Refining a helical minibinder against a flagellar basal body protein

The surface that the binder covered on this flagellar basal body protein was formed mainly by two helical stretches, one from near each end of the target's chain. Together they presented a mixture of aliphatic, aromatic and charged side chains. The binder was a 77-residue miniprotein with two main helices.

Target sequence: MYGASAVDAYDRIAARAQDLREIYQAGAVPAHDDVAAEPQIEPSSDPLSVALPPGAWLVTRGADGARAYQRDGALRFDDGVLRTRDGADVLGYPRGDARGALPVPLRLPAADVALSRTADTRIAADGTVAYTRAAIDPRTGERSVERVAIGRIALARFPAGTHPPRVDATHVAAPPGVVPHLGTPADGTFPGLAPFSRESGAIDVDAGIERLDEAYRQFQALGAAARTRANVDKTTLDLLK

Starting binder: MTSEELIKKLEKAEGKLDELIDRAYRDYRRNKKNPTSDERKKRKRKSKRRRALLILIEVVMDAFEIMFELILELERR

In silico complex, binder last:
């Protein structure tokens, strides 16, 4: 009896502790409605850190090839591939729009990566990912600098009233039978994204602490009952002697 | 270890955890209530709030695993 109840109480506390751990996650997806809050946009000095418009999701692909959607816009390049902080490929459109194309991972050109010619990589409000490449005119030897775009980040939006299932702290999956609308930032159907920014505050800290304290108090009551039972059992045995 | 020893250890752990939770919550509240317009001090205060929350989370979970094991052991008796 107490063993199963204690496990349930422990699981409730662990869930509430996890809510608080997720406060530090950029683009957190709250696991519980009673700790959800309106997220805020904060400035960042990282040129690959972006905040997404409300209701929009990055389109990502994990190592298993599964498509997922997330709001954590703290992006980086790994081996020339644009990825989320947890290592999923960020999908987009190398030709700059979604017209009739499936989104694919965005990559820096391998030659430019190998020659270390990918300076000043950043993401614009319209989702364009671009870098600065040094070039030398082979005829004149004249040096130049150019901006090279590798594509635009894809965004997804689910139909109104859709509740995509949470996969983890920052990811959701498409519900069965639901095909999200795909596009790019600032394409007339999506707002622009916010460069040099991060999303935070999706979890109400005060509510999270209160829920954790409530779960802990419930666990304390189970511990007190267990101690009382042990003492009663001992006293009963003593009386029967 | 006897059931009496387990009960005493559980009671001590609960008292300690109550105190640590109360301390961490007070530290979080105090750092929240010190507003400033200085952007440098705003970032420092936000960092202190995050540290207080991290301490709260880890203290609660560490003490909680100890209490969980003690309760399970007590129930086996």
């Amino acid at each position: 009896m107490y063993g199963a109840s204690a496990v349930d109480a422990y699981d409730r506390i662990a869930a509430r502790a996890q809510d608080l751990r997720e406060i530090y996650q950029a683009g957190a997806v709250p696991a519980h409605d009673d700790v959800a809050a309106e997220p805020q946009i904060e400035p960042s000095s990282d040129p690959l850190s972006v905040a997404l418009p409300p209701g929009a999701w990055l389109v990502t692909r994990g190592a298993d090839g599964a498509r997922a959607y997330q709001r954590d816009g703290a992006l980086r390049f790994d081996d020339g591939v644009l990825r989320t902080r947890d290592g999923a490929d960020v999908l987009g459109y190398p030709r700059g729009d979604a017209r009739g194309a499936l989104p694919v991972p965005l990559r820096l050109p391998a030659a430019d990566v190998a020659l270390s010619r990918t300076a000043d990589t950043r993401i614009a409000a319209d989702g364009t990912v671009a870098y600065t490449r040094a070039a030398i005119d082979p005829r004149t030897g004249e040096r130049s600098v150019e901006r090279v775009a590798i594509g635009r980040i894809a965004l997804a939006r689910f139909p109104a009233g859709t509740h995509p299932p949470r996969v983890d702290a920052t990811h959701v999956a498409a519900p069965p039978g639901v095909v999200p609308h795909l596009g790019t930032p600032a394409d007339g159907t999506f707002p622009g994204l916010a460069p040099f920014s991060r999303e935070s505050g999706a979890i109400d800290v005060d509510a999270g602490i209160e829920r954790l304290d409530e779960a802990y108090r419930q666990f304390q009551a189970l511990g007190a009952a267990a101690r009382t039972r042990a003492n009663v059992d001992k006293t009963t045995l003593d009386l029967l002697k | 270890m006897t059931s009496e020893e387990l009960i005493k250890k559980l009671e001590k752990a609960e008292g300690k955890l109550d105190e640590l939770i109360d301390r961490a919550y007070r530290d979080y509240r105090r750092n929240k209530k010190n507003p400033t317009s200085d952007e440098r001090k705003k970032r420092k205060r936000k960092s202190k709030r995050r540290r207080a929350l991290l301490i709260l989370i880890e203290v609660v979970m560490d003490a909680f695993e100890i209490m969980f094991e003690l309760i399970l052991e007590l129930e086996r008796r």

All structures and binding effects described here were predicted by computation, and none was measured. Each step made one or more replacements in the best design so far, called the incumbent, and was judged against it.

Step 1 made R51N/L54Q in the binder's second helix. The starting design had no reliable placement on the target, so neither old residue had known partners. The ranking was essentially unchanged, and both replacements were dropped. Removing a positive charge and making a leucine polar had left the placement just as uncertain.

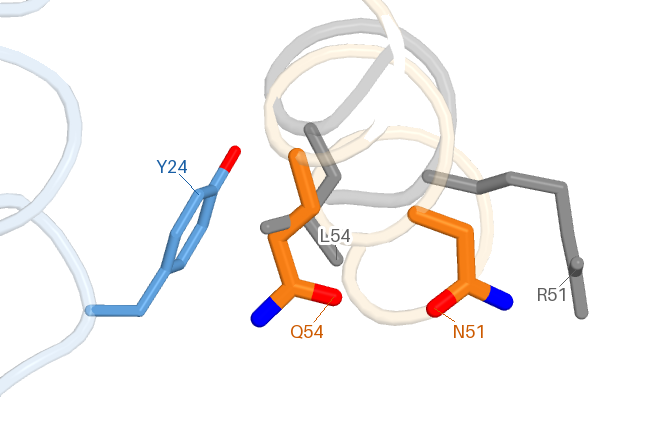
R51N/L54Q is shown near target Y24, with old side chains in gray, new ones in orange and target residues in blue. In every panel, a dashed line is a polar contact in that particular model; some don't hold up in repeat predictions, and the text doesn't count them.

Step 2 tried A63M, lengthening a small side chain in the same helix that likewise had no assignable contacts. The variant ranked about level with the start, which remained the incumbent. With the binder still unplaced, this said little about what position 63 preferred.

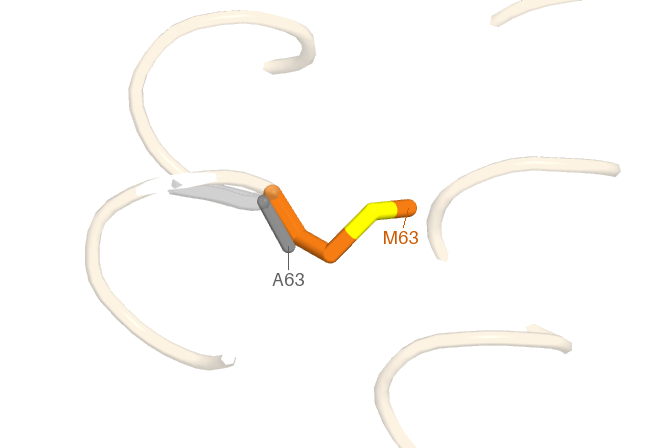
A63M is shown with no target residue near enough to draw.

Step 3 changed one residue in each helix with Y28R/I71M, again with no dependable contacts for the old side chains. The result was a predicted gain, and the pair was kept. The binder now had a defined position, in which R28 lay against target D206 and formed a salt bridge with target E210, while M71 packed against target Y10. Arginine suits an acidic patch, and flexible methionine can mold itself to an aromatic ring. These widely separated contacts may have located the binder, although neither replacement could be credited alone.

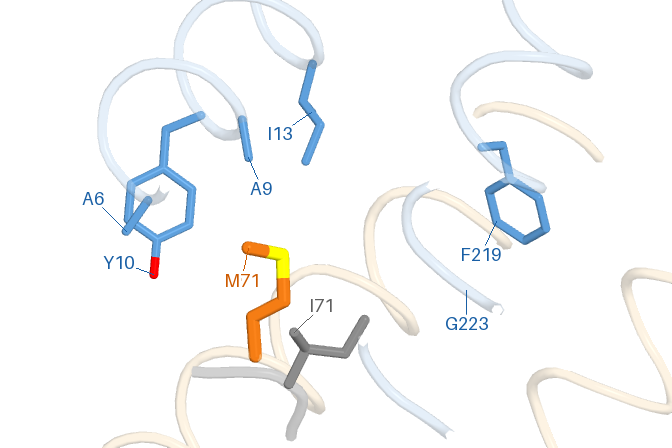
I71M is shown among target A6, A9, Y10, I13 and F219.

In step 4, F64L replaced a binder ring that rested on target I13, R16 and F219. Predicted binding was stronger, so L64 entered the incumbent. The leucine retained target I13 and F219, left R16, and added Y10 and A14. Elsewhere, binder E75 exchanged a salt bridge with target R229 for contact with target Y2. The smaller side chain probably let the second helix settle more comfortably against this nonpolar surface.

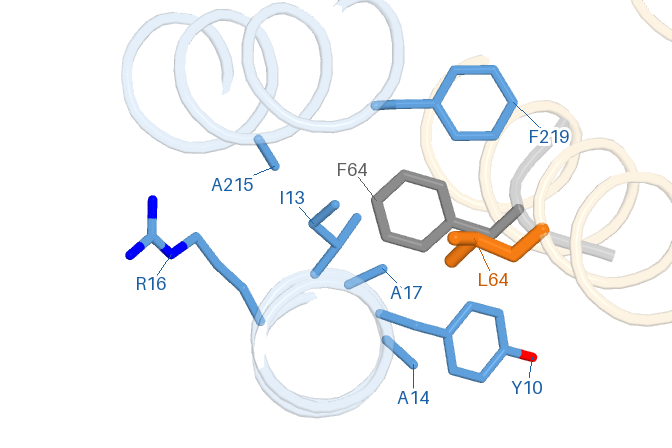
F64L is shown with target Y10, I13, A14, R16, A17 and F219.

Step 5 introduced M71I/L72N. Binder M71 had been touching target Y2 and Y10, while L72 only grazed Y2. There was no clear predicted gain or loss, and the incumbent stayed. The restored I71 met target A6 and L222 instead, N72 had no lasting partner, and binder E75 gained a hydrogen bond to the backbone of target G3. This end of the interface seemed to accept more than one arrangement, so methionine was apparently not essential at 71.

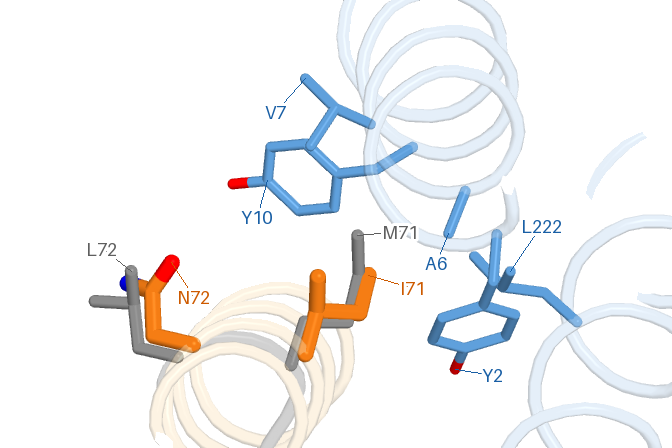
M71I/L72N is shown beside target Y2, A6, V7, Y10 and L222.

Step 6 put a charge into the second helix with M61E, where the methionine had leaned on target A17. This variant was a better predicted binder and became the incumbent. E61 formed a salt bridge with target R21, and that pairing was plausibly worth more than a modest contact with alanine. Other contacts moved too. Binder K46 reached target Y24 and E42 but also approached the like-charged R198, and binder E14 lost touch with target F219.

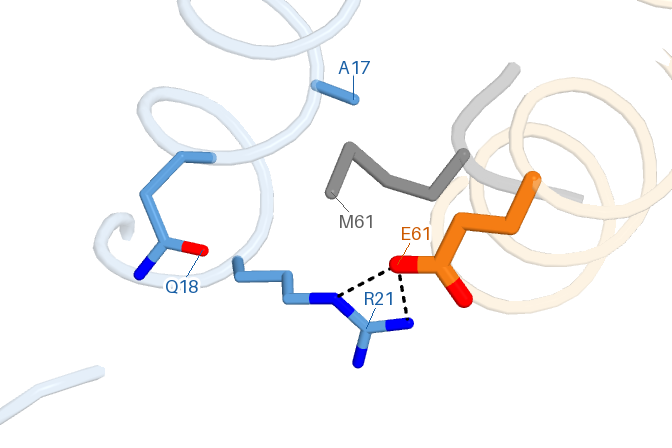
M61E is shown next to target A17, Q18 and R21.

Step 7 combined I7F/E14M/K46Q/A63L. Binder I7 had lain against target R227, and E14 had a salt bridge with that arginine and a backbone hydrogen bond involving target Y216. Binder K46 had the mixed surroundings just described, and A63 touched target F219. Predicted affinity was higher, and all four replacements were carried forward.

M14 kept the hydrogen bond and packed against target Y216, F219 and Q220, while L63 also met Y216. F7 only brushed target R227, and Q46 had no steady partner, giving up both a salt bridge and a possible repulsion. Binder M67 gained target A9 and I13, although L64 lost F219. Better nonpolar coverage of the target's aromatic rings was a reasonable explanation, but the four contributions could not be separated.

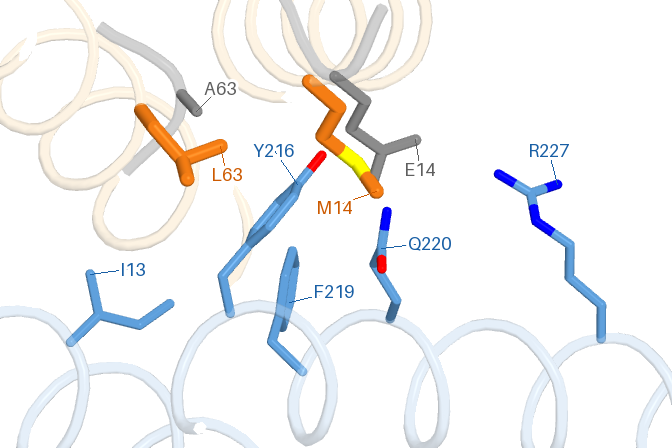
E14M and A63L are shown around target I13, Y216, F219, Q220 and R227.

Step 8 tested D18E/Q46H/R50K/L56A. Binder D18 had hydrogen-bonded to target Y216 and Q220, and Q46 had no regular contact. Binder R50 rested on target Y24, and L56 on target L212. The variant ranked far worse and was discarded. The binder shifted, with E18 keeping Y216 but losing Q220. H46 and K50 reached target I203, and A56 still touched L212, but binder V60 no longer did. The longer acid at 18 or the reduced bulk at 56 could have unsettled the interface, though neither was isolated.

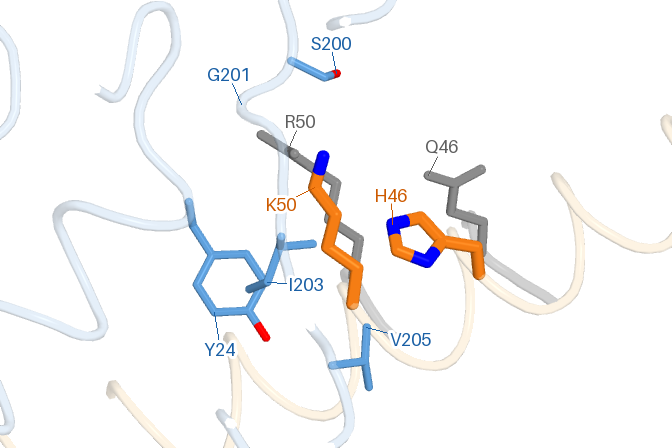
Q46H and R50K are shown near target Y24, S200, I203 and V205, with the old binder laid onto the new pose.

Step 9 made L63M alone, replacing the leucine that packed against target Y216. Predicted binding was weaker, and leucine was retained. M63 touched both Y216 and F219 of the target, but binder M14 lost F219 and binder M67 lost A9 and I13. The longer side chain may have gained its extra contact by displacing its neighbors, a reminder to look beyond the residue being replaced.

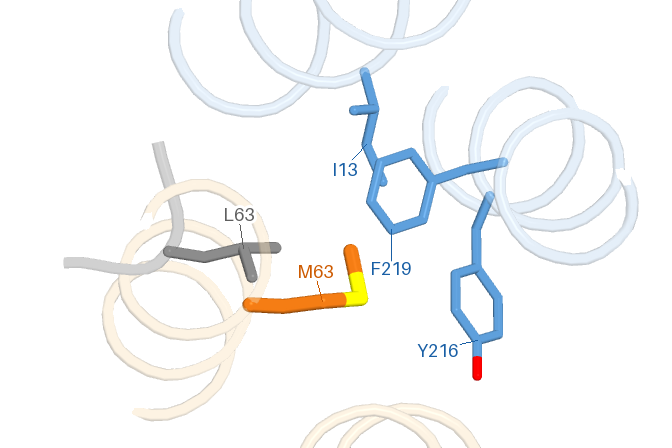
L63M is shown with target I13, Y216 and F219.

Step 10 altered the second helix with L56F/L63I/L64I/M67Q. Binder L56 had contacted target L212, L63 had contacted Y216, and L64 had covered Y10, I13 and A14. Binder M67 lay among target A9, Y10, I13 and F219. A large predicted loss followed, and the set was rejected. The binder could no longer be placed reliably, so there were no new contacts to read. A bulky ring, two beta-branched residues and a polar amide probably disrupted this nonpolar face, in unknown proportions.

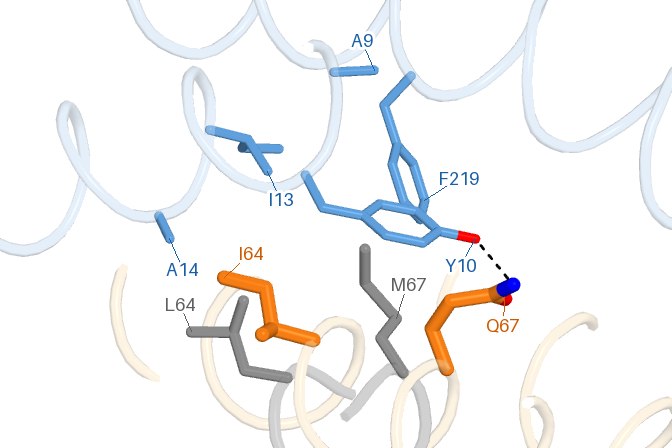
L64I and M67Q are shown with target A9, Y10, I13, A14 and F219.

Step 11 turned to the first helix with D18E/I21F. Binder D18 had its hydrogen bonds to target Y216 and Q220, and I21 packed against target D213 and Y216. This was a much poorer predicted binder, and the incumbent stood. E18 kept both hydrogen bonds, and F21 added target I209 and L212. However, the binder shifted, separating its M14 from target F219, its R49 from V205 and its L56 from L212. The added bulk may have wedged the surfaces out of register. Both variants containing D18E fared badly, but each carried other replacements too.

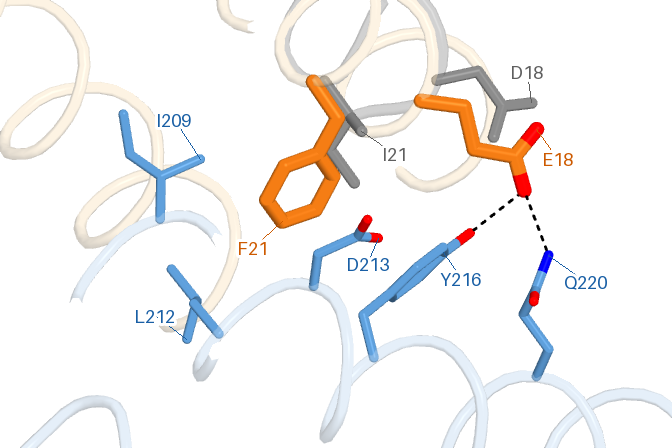
D18E/I21F is shown against target I209, L212, D213, Y216 and Q220, with the old binder overlaid on the new pose.

Step 12 reversed a charge with K33E, at a binder position with no persistent target contact. Predicted affinity was about the same, and the replacement was not adopted. E33 found no partner either, which likely explained why its charge mattered so little.

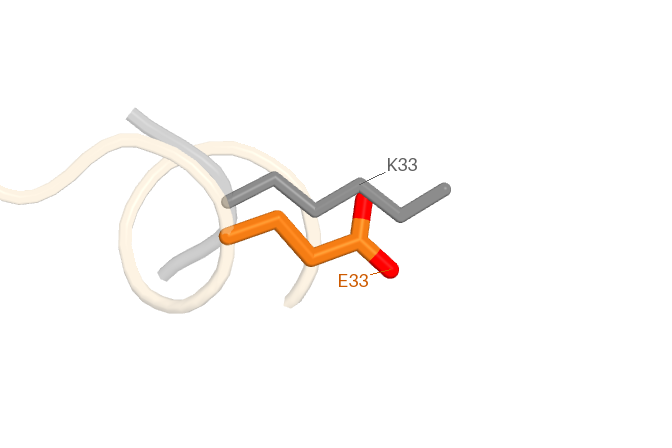
K33E is shown without target residues, none being close enough to draw.

In step 13, L64F restored the original ring where binder L64 covered target Y10, I13 and A14. Predicted binding was far weaker, so leucine stayed. F64 touched Y10 and A14 but not I13, and the binder moved. Its M14 lost target F219, its D18 lost the hydrogen bond to Q220, and its L53 left Y24. Leucine had now beaten phenylalanine in two backgrounds, suggesting that the ring fitted this space poorly.

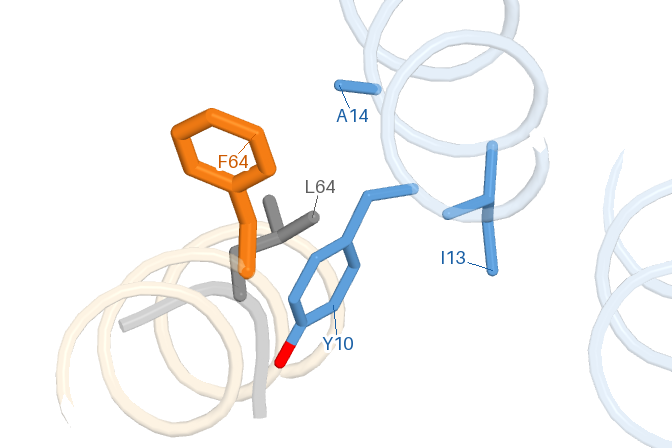
L64F is shown beside target Y10, I13 and A14.

Step 14 shortened a side chain with L53V, where the binder's leucine had spanned target L20, I23 and Y24. The variant ranked worse and was set aside. V53 reached only Y24. Valine is just as nonpolar in character, so the likely problem was that it was too short to cover the patch.

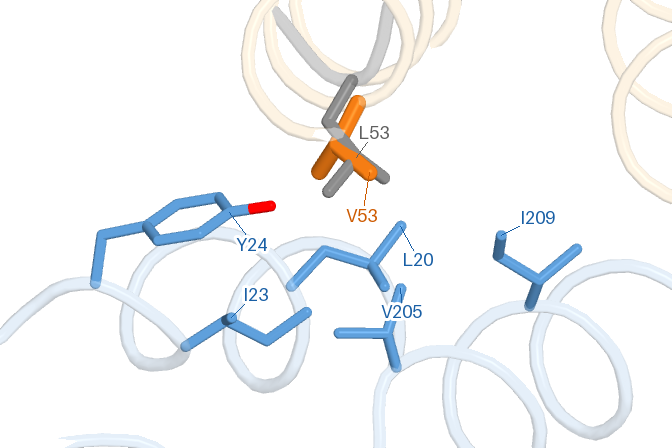
L53V is shown near target L20, I23, Y24, V205 and I209.

Step 15 tried L17F, enlarging a binder residue that lay against target Y216. Predicted affinity was much lower, and L17 was kept. The ring touched target L212 as well as Y216, but the binder shifted. Its D18 lost the hydrogen bond to target Q220, its I21 left Y216, and its R49 left V205. New contacts between binder F7 and target A226 and R227 did not compensate. The ring probably needed more room than the incumbent's arrangement offered.

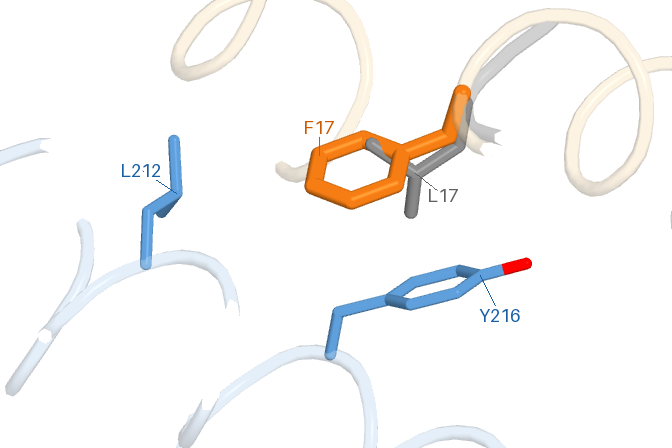
L17F is shown with target L212 and Y216, with the old binder laid onto the new pose.

Step 16 made R50K by itself, replacing the arginine that rested on target Y24. Predicted binding hardly changed, and the incumbent was retained. K50 also lay against Y24, and binder R28 gained a salt bridge with target D206. Either long basic side chain seemed adequate, making R50K an unlikely main cause of the loss in step 8.

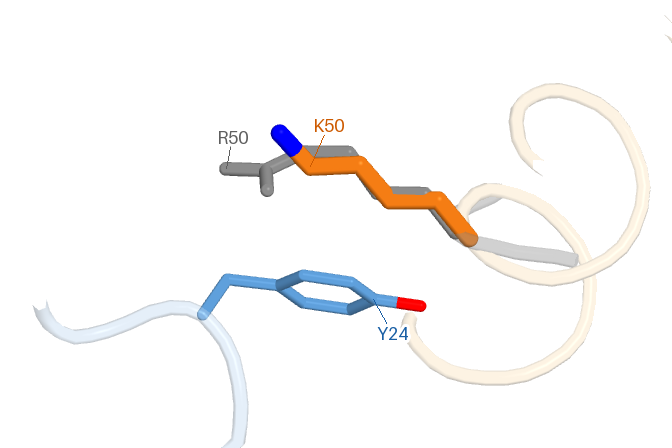
R50K is shown next to target Y24.

Step 17 applied M14E/L17F/Y25R/R30E to the first helix. Binder M14 had packed against target Y216, F219 and Q220, and L17 against Y216. Binder Y25 had hydrogen-bonded to target D213, while R30 had no stable partner. The outcome was a large predicted loss, and none of the four was kept.

In the shifted complex, E14 retained only target Y216, and F17 spread onto target L212 and D213. R25 formed salt bridges with target E210 and D213 but sat near the like-charged R217, and E30 remained unpaired. Binder D18 again lost target Q220. Since L17F alone had caused a large predicted loss, it may have accounted for much of this one, leaving the other replacements unresolved.

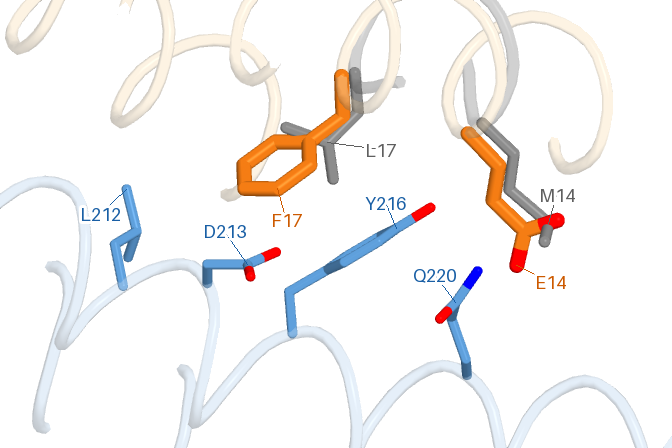
M14E and L17F are shown among target L212, D213, Y216 and Q220, with the old binder overlaid on the new pose.

The best design overall came from step 7 and carried I7F/E14M/Y28R/K46Q/M61E/A63L/F64L/I71M. It ranked far better than the start and had a confidently predicted interface.

Final binder: MTSEELFKKLEKAMGKLDELIDRAYRDRRRNKKNPTSDERKKRKRQSKRRRALLILIEVVEDLLEIMFELMLELERR

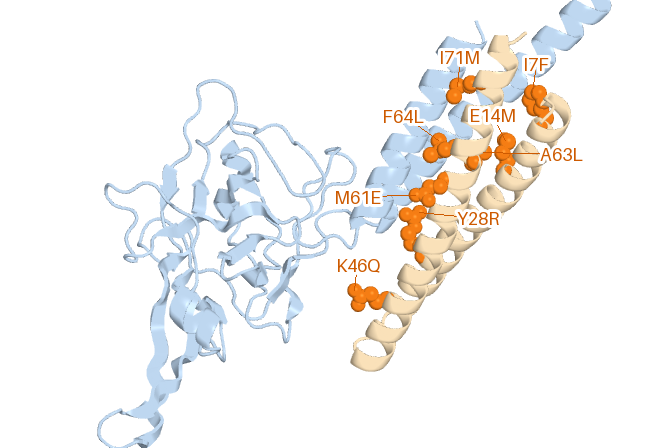
The whole final complex is shown with the target in pale blue, the binder in pale orange and side chains differing from the start as orange spheres.

The predictions favored a nonpolar core built from medium-sized aliphatic side chains. Binder L10, M14, L17, I21 and L63 gathered around target Y216 and F219, while L56 and V60 covered L212. Binder L64, M67 and M71 lined the target helix from A6 to A14, and L53 and I57 covered the stretch from L20 to Y24. Single replacements gave the firmest support to leucine at binder positions 17, 53, 63 and 64.

Around that core, the predictions favored complementary polar groups, most clearly a glutamate at binder position 61 facing target R21. The best design also paired binder R28 with target E210, R49 with D206 and E11 with R227, and had hydrogen bonds from binder D18 to target Y216 and Q220 and from Y25 to D213, though none of these was tested alone. Binder positions 33, 50 and 71 tolerated the alternatives tried. The choices to avoid were phenylalanine at binder positions 17 and 64, valine at 53 and methionine at 63, with caution also warranted for glutamate at 18 and phenylalanine at 21. On this surface, the predictions favored side chains that filled their own space without dislodging their neighbors.